The target was the guanylate kinase-like domain-containing protein of a Vulcanimicrobiota bacterium.

Target sequence: MAKIFLLDGPAGSGKSTITVKLLEHFGDRLVHCRRVTTRPRRPDDKNYDFIDQVAFGRMLTTKRFAAYRQFENGMSYGVLKDPIEKAVSNGRHAFSLMDLGTAEMARRCWPDCITIFLMAPLKVLEQRLIEKGAHDSEQIKERIRNAEAAFSKAPMYDYVIPNRQGKLEKAVDHLISILEKEMADDEAKTK

Starting binder sequence: MKIKDYKTAEELYKAAKKLMKELGLYRVFKLFEKVFGKDGKPTYKQLKKFLQIFLDFNEEYKQ

Computed backbone of the complex, before any changes:
């Protein structure tokens, strides 16, 4: 009845920024379930719950994650089952970001979840990573290769949304339209 | 390119390969082939879905 929405996309695709605008639009109609991570906390972090490696490992072995990814740099990320399942059991629609390439894990956990892939041209992704100045050329190449791998799996998603350069507002409107449609279909069946 | 002009999976596969090379996305296509070609080759349905995504981005992906 209540829906689970999961947004994926490569680094530089704009998924964090779009999420902020999405949550502003929907307010109480959508429960934002934050991911957990082992990466160091930053001052303005609002999209994660932070845990240490031991806690992450314990959650992993006790199967607390619907989807997770562990990167070569030692940082780990996961989407917890319980917060999402609690929201849905209370009749509320849930939303979470996913880490790149984990949609298949999430679908095994929730076959009826709605998966959305935010896509941007590889050239745009590269430019944004360069502009951040936080990555050397080898790290940028690795992220582009990860994006290519994710692009190859785009057909597995229920929706693919373009985030063209300079068109952030259109991508946000598109995502809102998708969620409104999926929420309305459920409400129509209930009535 | 019109997907409907290609009637078999083999015809669509060749067209997809050519298009993805022209878009500079051949590595993406080869990875797609590995993901979906478990029994040899992607099906017509898989190729159609894949191609429609990248036809929507045609001008932005040209290099």
């Amino acid at each position: 009845m209540a829906k689970i929405f999961l947004l994926d996309g490569p680094a530089g695709s704009g998924k964090s920024t779009i999420t902020v605008k999405l949550l502003e639009h929907f307010g109480d109609r959508l429960v934002h379930c934050r991911r957990v991570t082992t990466r160091p906390r930053r001052p303005d972090d609002k999209n994660y719950d932070f845990i240490d490696q031991v806690a992450f490992g314990r959650m992993l072995t006790t199967k607390r994650f619907a989807a997770y990814r562990q990167f070569e740099n030692g940082m780990s990320y996961g989407v917890l089952k319980d917060p999402i399942e609690k929201a849905v059991s209370n009749g509320r629609h849930a939303f979470s970001l996913m880490d790149l390439g984990t949609a298949e894990m999430a679908r095994r956990c929730w076959p009826d979840c709605i998966t959305i892939f935010l896509m941007a041209p590889l050239k745009v992704l590269e430019q944004r990573l360069i502009e951040k100045g936080a990555h050397d050329s080898e790290q940028i190449k690795e992220r582009i290769r990860n994006a290519e791998a994710a692009f190859s799996k785009a057909p597995m998603y229920d929706y693919v949304i373009p985030n063209r350069q300079g068109k952030l507002e259109k991508a946000v409107d598109h995502l809102i339209s998708i969620l409104e449609k999926e929420m309305a279909d459920d409400e129509a069946k209930t009535k | 390119m019109k997907i409907k002009d290609y009637k078999t999976a083999e015809e669509l596969y060749k067209a997809a390969k050519k298009l993805m090379k022209e878009l500079g996305l051949y590595r993406v296509f080869k990875l797609f082939e590995k993901v979906f070609g478990k029994d040899g080759k992607p099906t017509y349905k898989q190729l159609k879905k894949f191609l429609q995504i990248f036809l929507d981005f045609n001008e932005e992906y040209k290099q």

All structures and binding effects described here were computed, and none has been tested by experiment.

The first variant carried the binder mutation Pro42Leu, and its predicted affinity was far lower than that of the starting design, which remained the baseline. Neither residue at this loop position made steady contact with the target, although the binder's Phe36 lost its packing against target Pro155. Proline restricts the backbone, so it may have helped the loop position the neighboring helices.

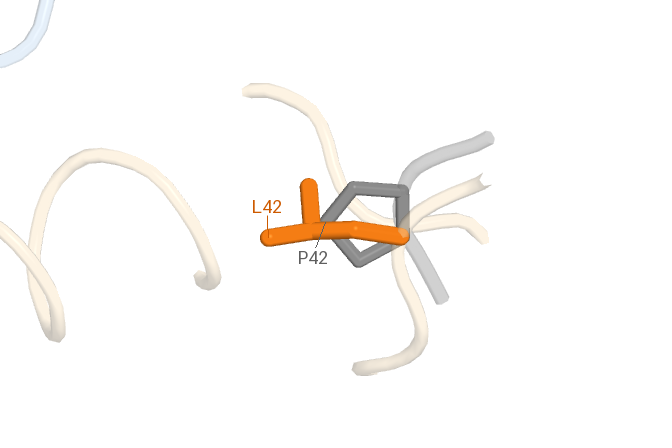
Pro42Leu is shown with the old side chain in gray and the new in orange; target residues, blue in other close-ups, are too distant to appear. Here and below, any dashes link polar atoms that lie close in one sampled model; the text counts only contacts that most of the models share.

The next variant combined Val35Asn, Phe57Val and Tyr61Glu. Predicted affinity rose, making this the baseline. In helix 2, Val35 had rested against target Lys153, whereas Asn35 hydrogen-bonded to the backbone of target Ser152 and touched Met156. In helix 3, Val57 kept the phenylalanine's contacts with target Met119 and Pro162 and added Ala120 and Pro121. Glu61 exchanged the tyrosine's packing on target Pro121 for a glancing contact with Arg164, and the binder's Phe36 lost target Pro155 and Met156. The new hydrogen bond and the valine's fit may have outweighed those losses.

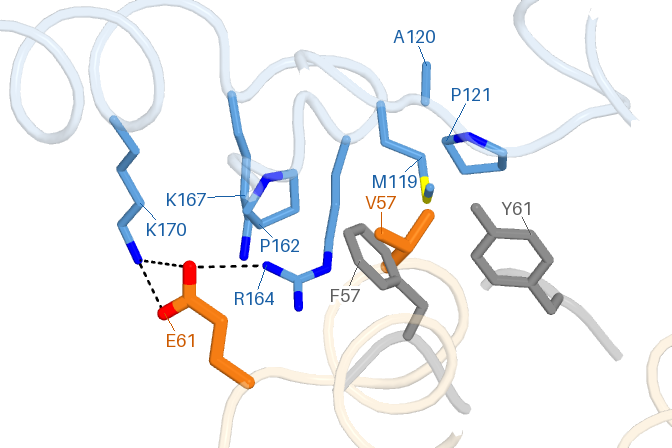
Phe57Val and Tyr61Glu are shown with target residues including Met119, Ala120, Pro121, Pro162 and Arg164.

With Leu23Met, Phe54Met and Val57Ile, predicted affinity fell far below the baseline. Leu23 in helix 1 had made no steady target contact, but Phe54 had lain against target Met119 and Phe151, beside the patch covered by Val57. Reshaping this hydrophobic surface may have spoiled its fit, though the variant could not be placed reliably on the target.

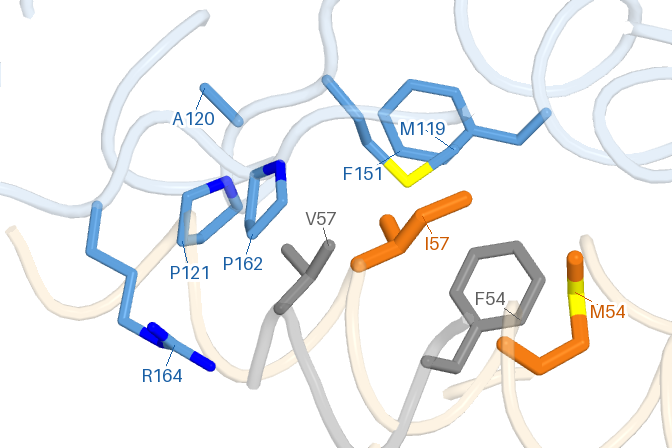
Val57Ile and Phe54Met, overlaid on the baseline pose, appear near target Met119, Pro121, Phe151 and Pro162.

Arg27His, Val28Leu and Asn35Ser, all in helix 2, also gave much lower predicted affinity. In the baseline, Arg27 formed a salt bridge with target Glu148, and Val28 sat among target Glu148, Phe151 and Ser152. The new contacts were uncertain, but histidine is mostly uncharged, leucine needs more room, and serine might not reach the backbone that Asn35 had engaged.

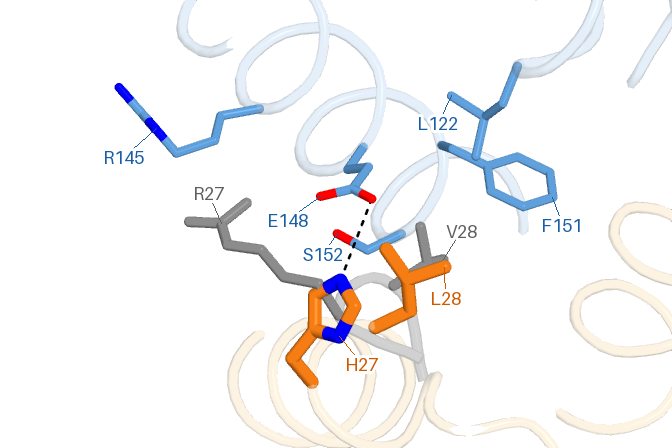
Val28Leu and Arg27His are drawn beside target Glu148, Phe151 and Ser152.

A variant with Lys49Trp, Leu55Asp and Glu60Tyr had sharply lower predicted affinity. Lys49 in helix 3 had packed against target Pro155 and hydrogen-bonded to its backbone, while Leu55 had no steady partner and Glu60 only grazed target Arg164. No dependable binding arrangement emerged. Losing the lysine's flexible reach or putting a charge in place of leucine could each have contributed.

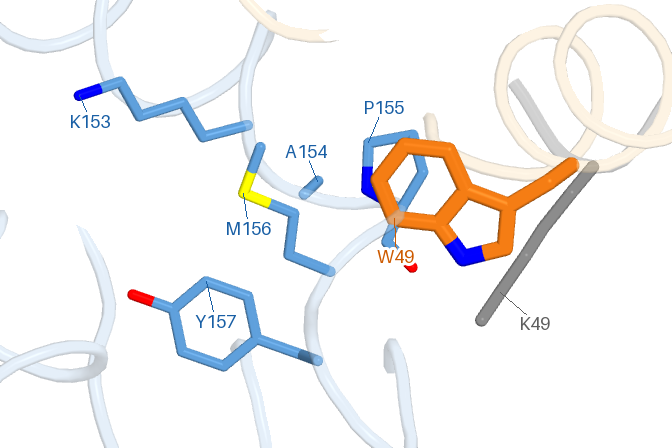
Lys49Trp, superimposed on the baseline pose, is shown with target Lys153 through Tyr157.

Phe32Asn, Asn35Glu and Asn58Phe together lowered predicted affinity greatly. Phe32 in helix 2 had leaned on target Ser152, and Asn58 in helix 3 had just brushed target Pro121. The variant's placement was unreliable, but it removed an aromatic contact surface at 32, and a charged glutamate at 35 could not donate a hydrogen bond as asparagine could.

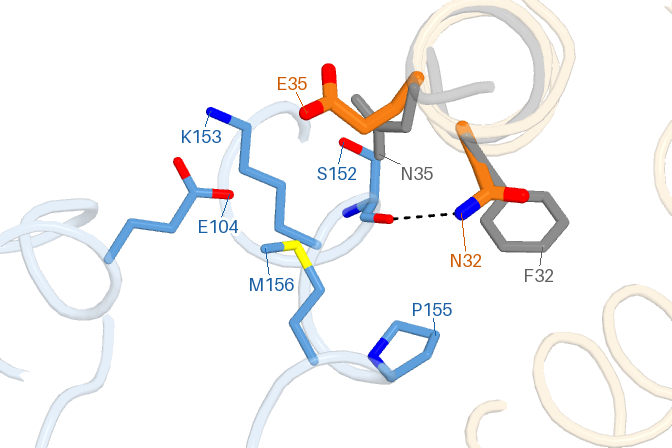
Asn35Glu and Phe32Asn appear with target Ser152, Lys153, Pro155 and Met156.

Glu60Asp alone left predicted affinity about the same and was not kept. Both acidic side chains only skimmed target Arg164, so shortening this loop residue apparently gave up little.

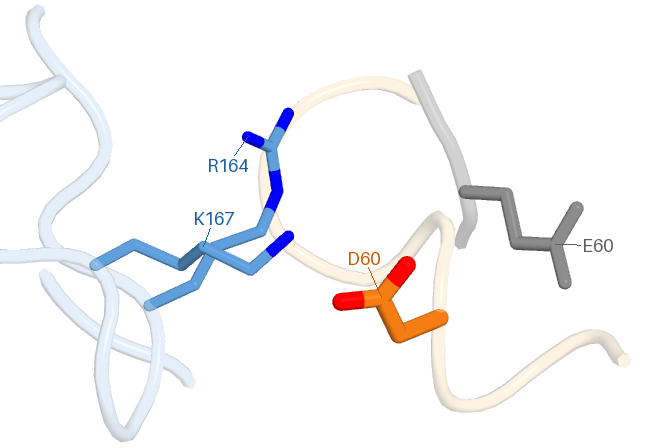
Glu60Asp is shown near target Arg164 and Lys167.

For Tyr13Glu, predicted affinity was far lower. Tyr13 in helix 1 had no steady target contact, and the variant had no trustworthy placement, so contacts did not explain the result. The tyrosine may have supported the binder's own fold.

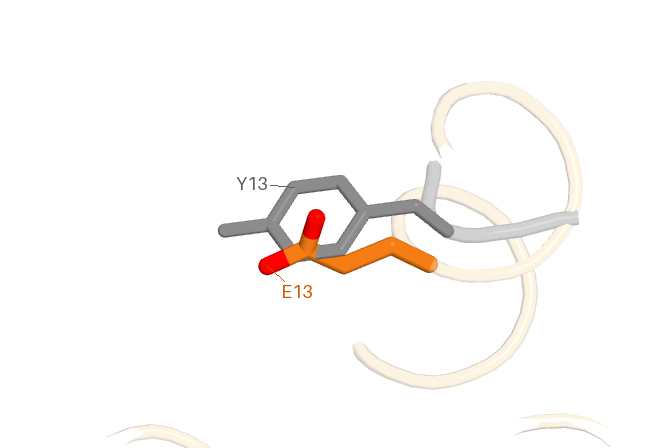
Tyr13Glu is shown with no target residue near enough to draw.

Combining Leu25Met, Val28Asn and Phe50Val brought a large drop in predicted affinity. Leu25 in helix 2 had touched target Leu122, Phe50 in helix 3 had met target Pro155, and Val28 had nestled against the target helix around Phe151. All these nonpolar contacts were altered together, and the uncertain model could not apportion the loss.

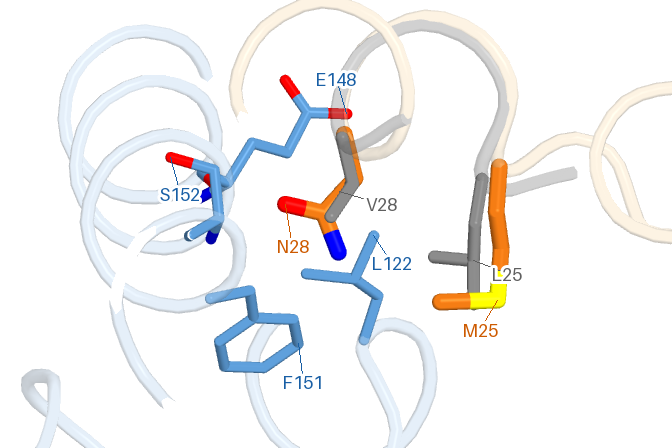
Val28Asn and Leu25Met, laid over the baseline pose, appear with target Leu122, Glu148, Phe151 and Ser152.

The single mutation Leu55Phe made predicted affinity much lower. Leu55 had no steady target contact, and where the variant would sit was unclear. Since the earlier variant containing aspartate here also fared poorly, leucine's size and nonpolar character may both have suited the binder's internal packing.

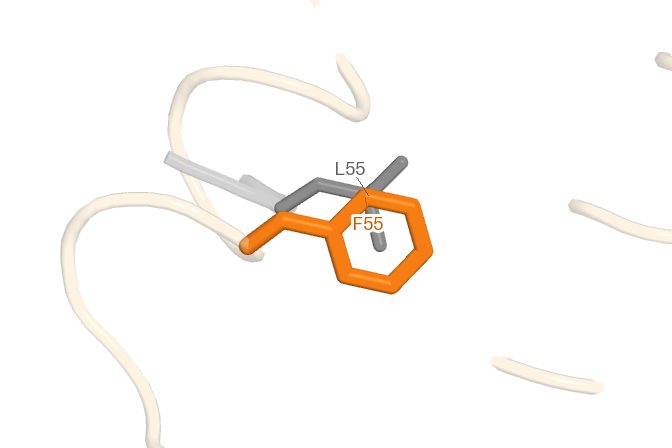
Leu55Phe is drawn without target residues, none being close enough.

Next came Glu22Lys, Arg27Glu and Leu31Glu, and predicted affinity fell steeply. Glu22 in helix 1 had lacked a steady target partner, but Arg27 had paired with target Glu148, and Leu31 had covered target Glu148 and Ala149. Placing glutamates opposite that acidic residue plausibly caused repulsion, although no reliable complex was available to show it.

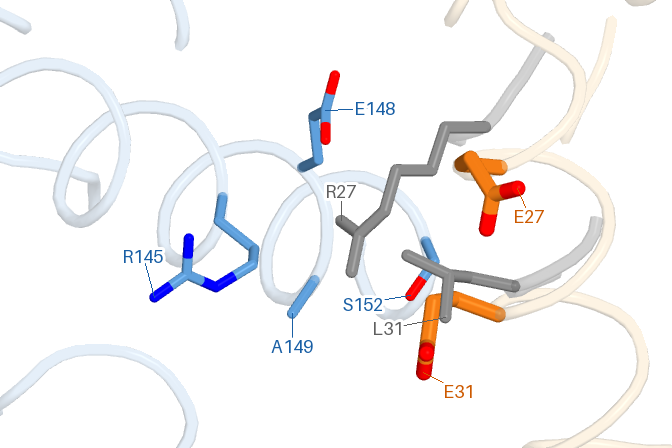
Leu31Glu and Arg27Glu are shown with target Arg145, Glu148, Ala149 and Ser152.

The single mutation Asn58Tyr gave higher predicted affinity and joined the baseline. Where asparagine had scarcely reached target Pro121, tyrosine packed against it and hydrogen-bonded to the backbone of target Leu122. Aromatic rings sit well against proline, and tyrosine also offers a hydroxyl, a combination that probably explained the gain. Phenylalanine had been tried here only alongside other mutations, so the hydroxyl's own contribution remained unknown.

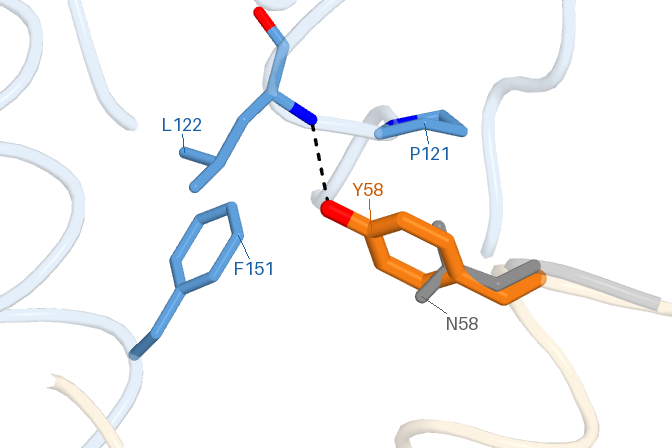
Asn58Tyr appears beside target Pro121, Leu122 and Phe151.

Val57Phe, restoring the starting residue, lowered predicted affinity relative to this new baseline. Phenylalanine retained the valine's contacts with target Met119, Ala120, Pro121 and Pro162, and added packing and a backbone hydrogen bond to target Arg164. The binder's Glu60 also gained a salt bridge to that arginine. The added contacts did not account for the decline; perhaps the larger ring was accommodated at a cost to the overall fit.

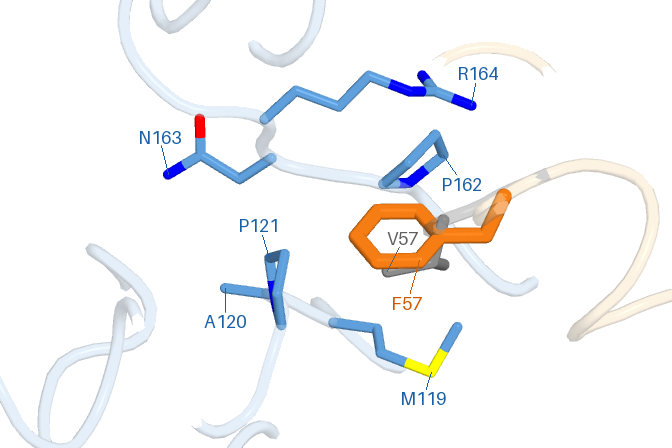
Val57Phe is shown with target Met119, Ala120, Pro121, Pro162 and Arg164.

Predicted affinity was far lower with Val28Asn on its own. Valine had fitted against target Glu148, Phe151 and Ser152, whereas the asparagine variant found no convincing position. A polar amide was probably costly to bury there, and this mutation could have sufficed to undermine the earlier combination containing it.

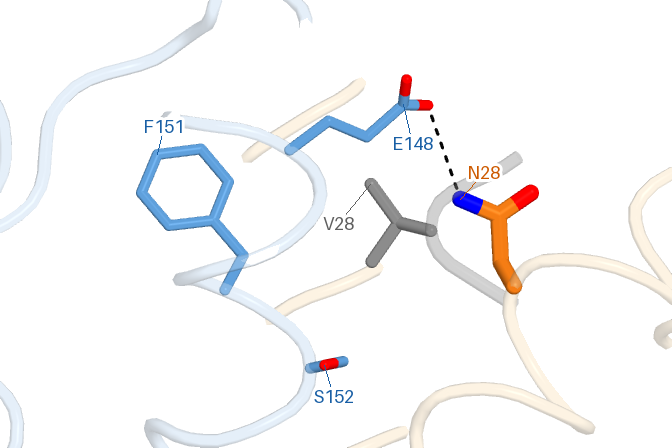
Val28Asn is drawn with target Glu148, Phe151 and Ser152.

Arg27Gln, Phe32Tyr and Phe50Met left predicted affinity essentially unchanged, and the baseline stood. Gln27 still touched target Glu148, though without the salt bridge. Tyr32 kept target Ser152 and added Pro155, Met50 preserved the contact with that proline, and the binder's Ile53 lost target Ala154. Either each mutation was mild, or gains offset losses.

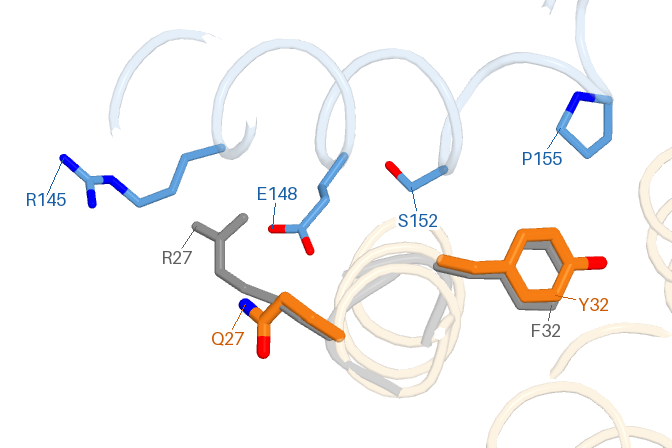
Phe32Tyr and Arg27Gln appear with target Arg145, Glu148, Ser152 and Pro155.

The best design overall carried Val35Asn, Phe57Val, Asn58Tyr and Tyr61Glu. Its predicted affinity was far higher than the starting binder's, and its interface was modeled with confidence.

Final binder sequence: MKIKDYKTAEELYKAAKKLMKELGLYRVFKLFEKNFGKDGKPTYKQLKKFLQIFLDVYEEEKQ

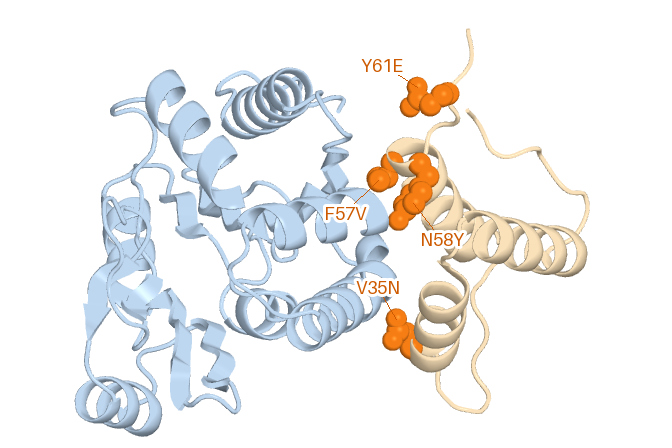
The final complex is shown with the target in pale blue, the binder in pale orange and the mutated side chains as orange spheres.

For this target, the predictions favored a largely nonpolar face built from binder helices 2 and 3. On helix 2, that meant a compact valine at 28 against target Glu148, Phe151 and Ser152, flanked by Leu25, Leu31 and an aromatic residue at 32. On helix 3, hydrophobic residues at 50, 53 and 54 covered the target surface around Pro155, Met119 and Phe151. Valine was preferred to phenylalanine at 57, and tyrosine at 58, against target Pro121 and Leu122, gave the clearest individual gain.

Polar contacts accompanied this packing, though their separate value was not established. Binder Asn35 and Lys49 hydrogen-bonded to the target backbone, Asp56 and Glu59 engaged target Arg164, and Arg27 paired with target Glu148, with glutamine tolerated in one combination. The predictions argued against asparagine at 28 and, less directly, against acidic residues facing target Glu148. They also favored keeping binder Tyr13, Pro42 and Leu55, whose replacement was costly even though they made no steady contact with the target.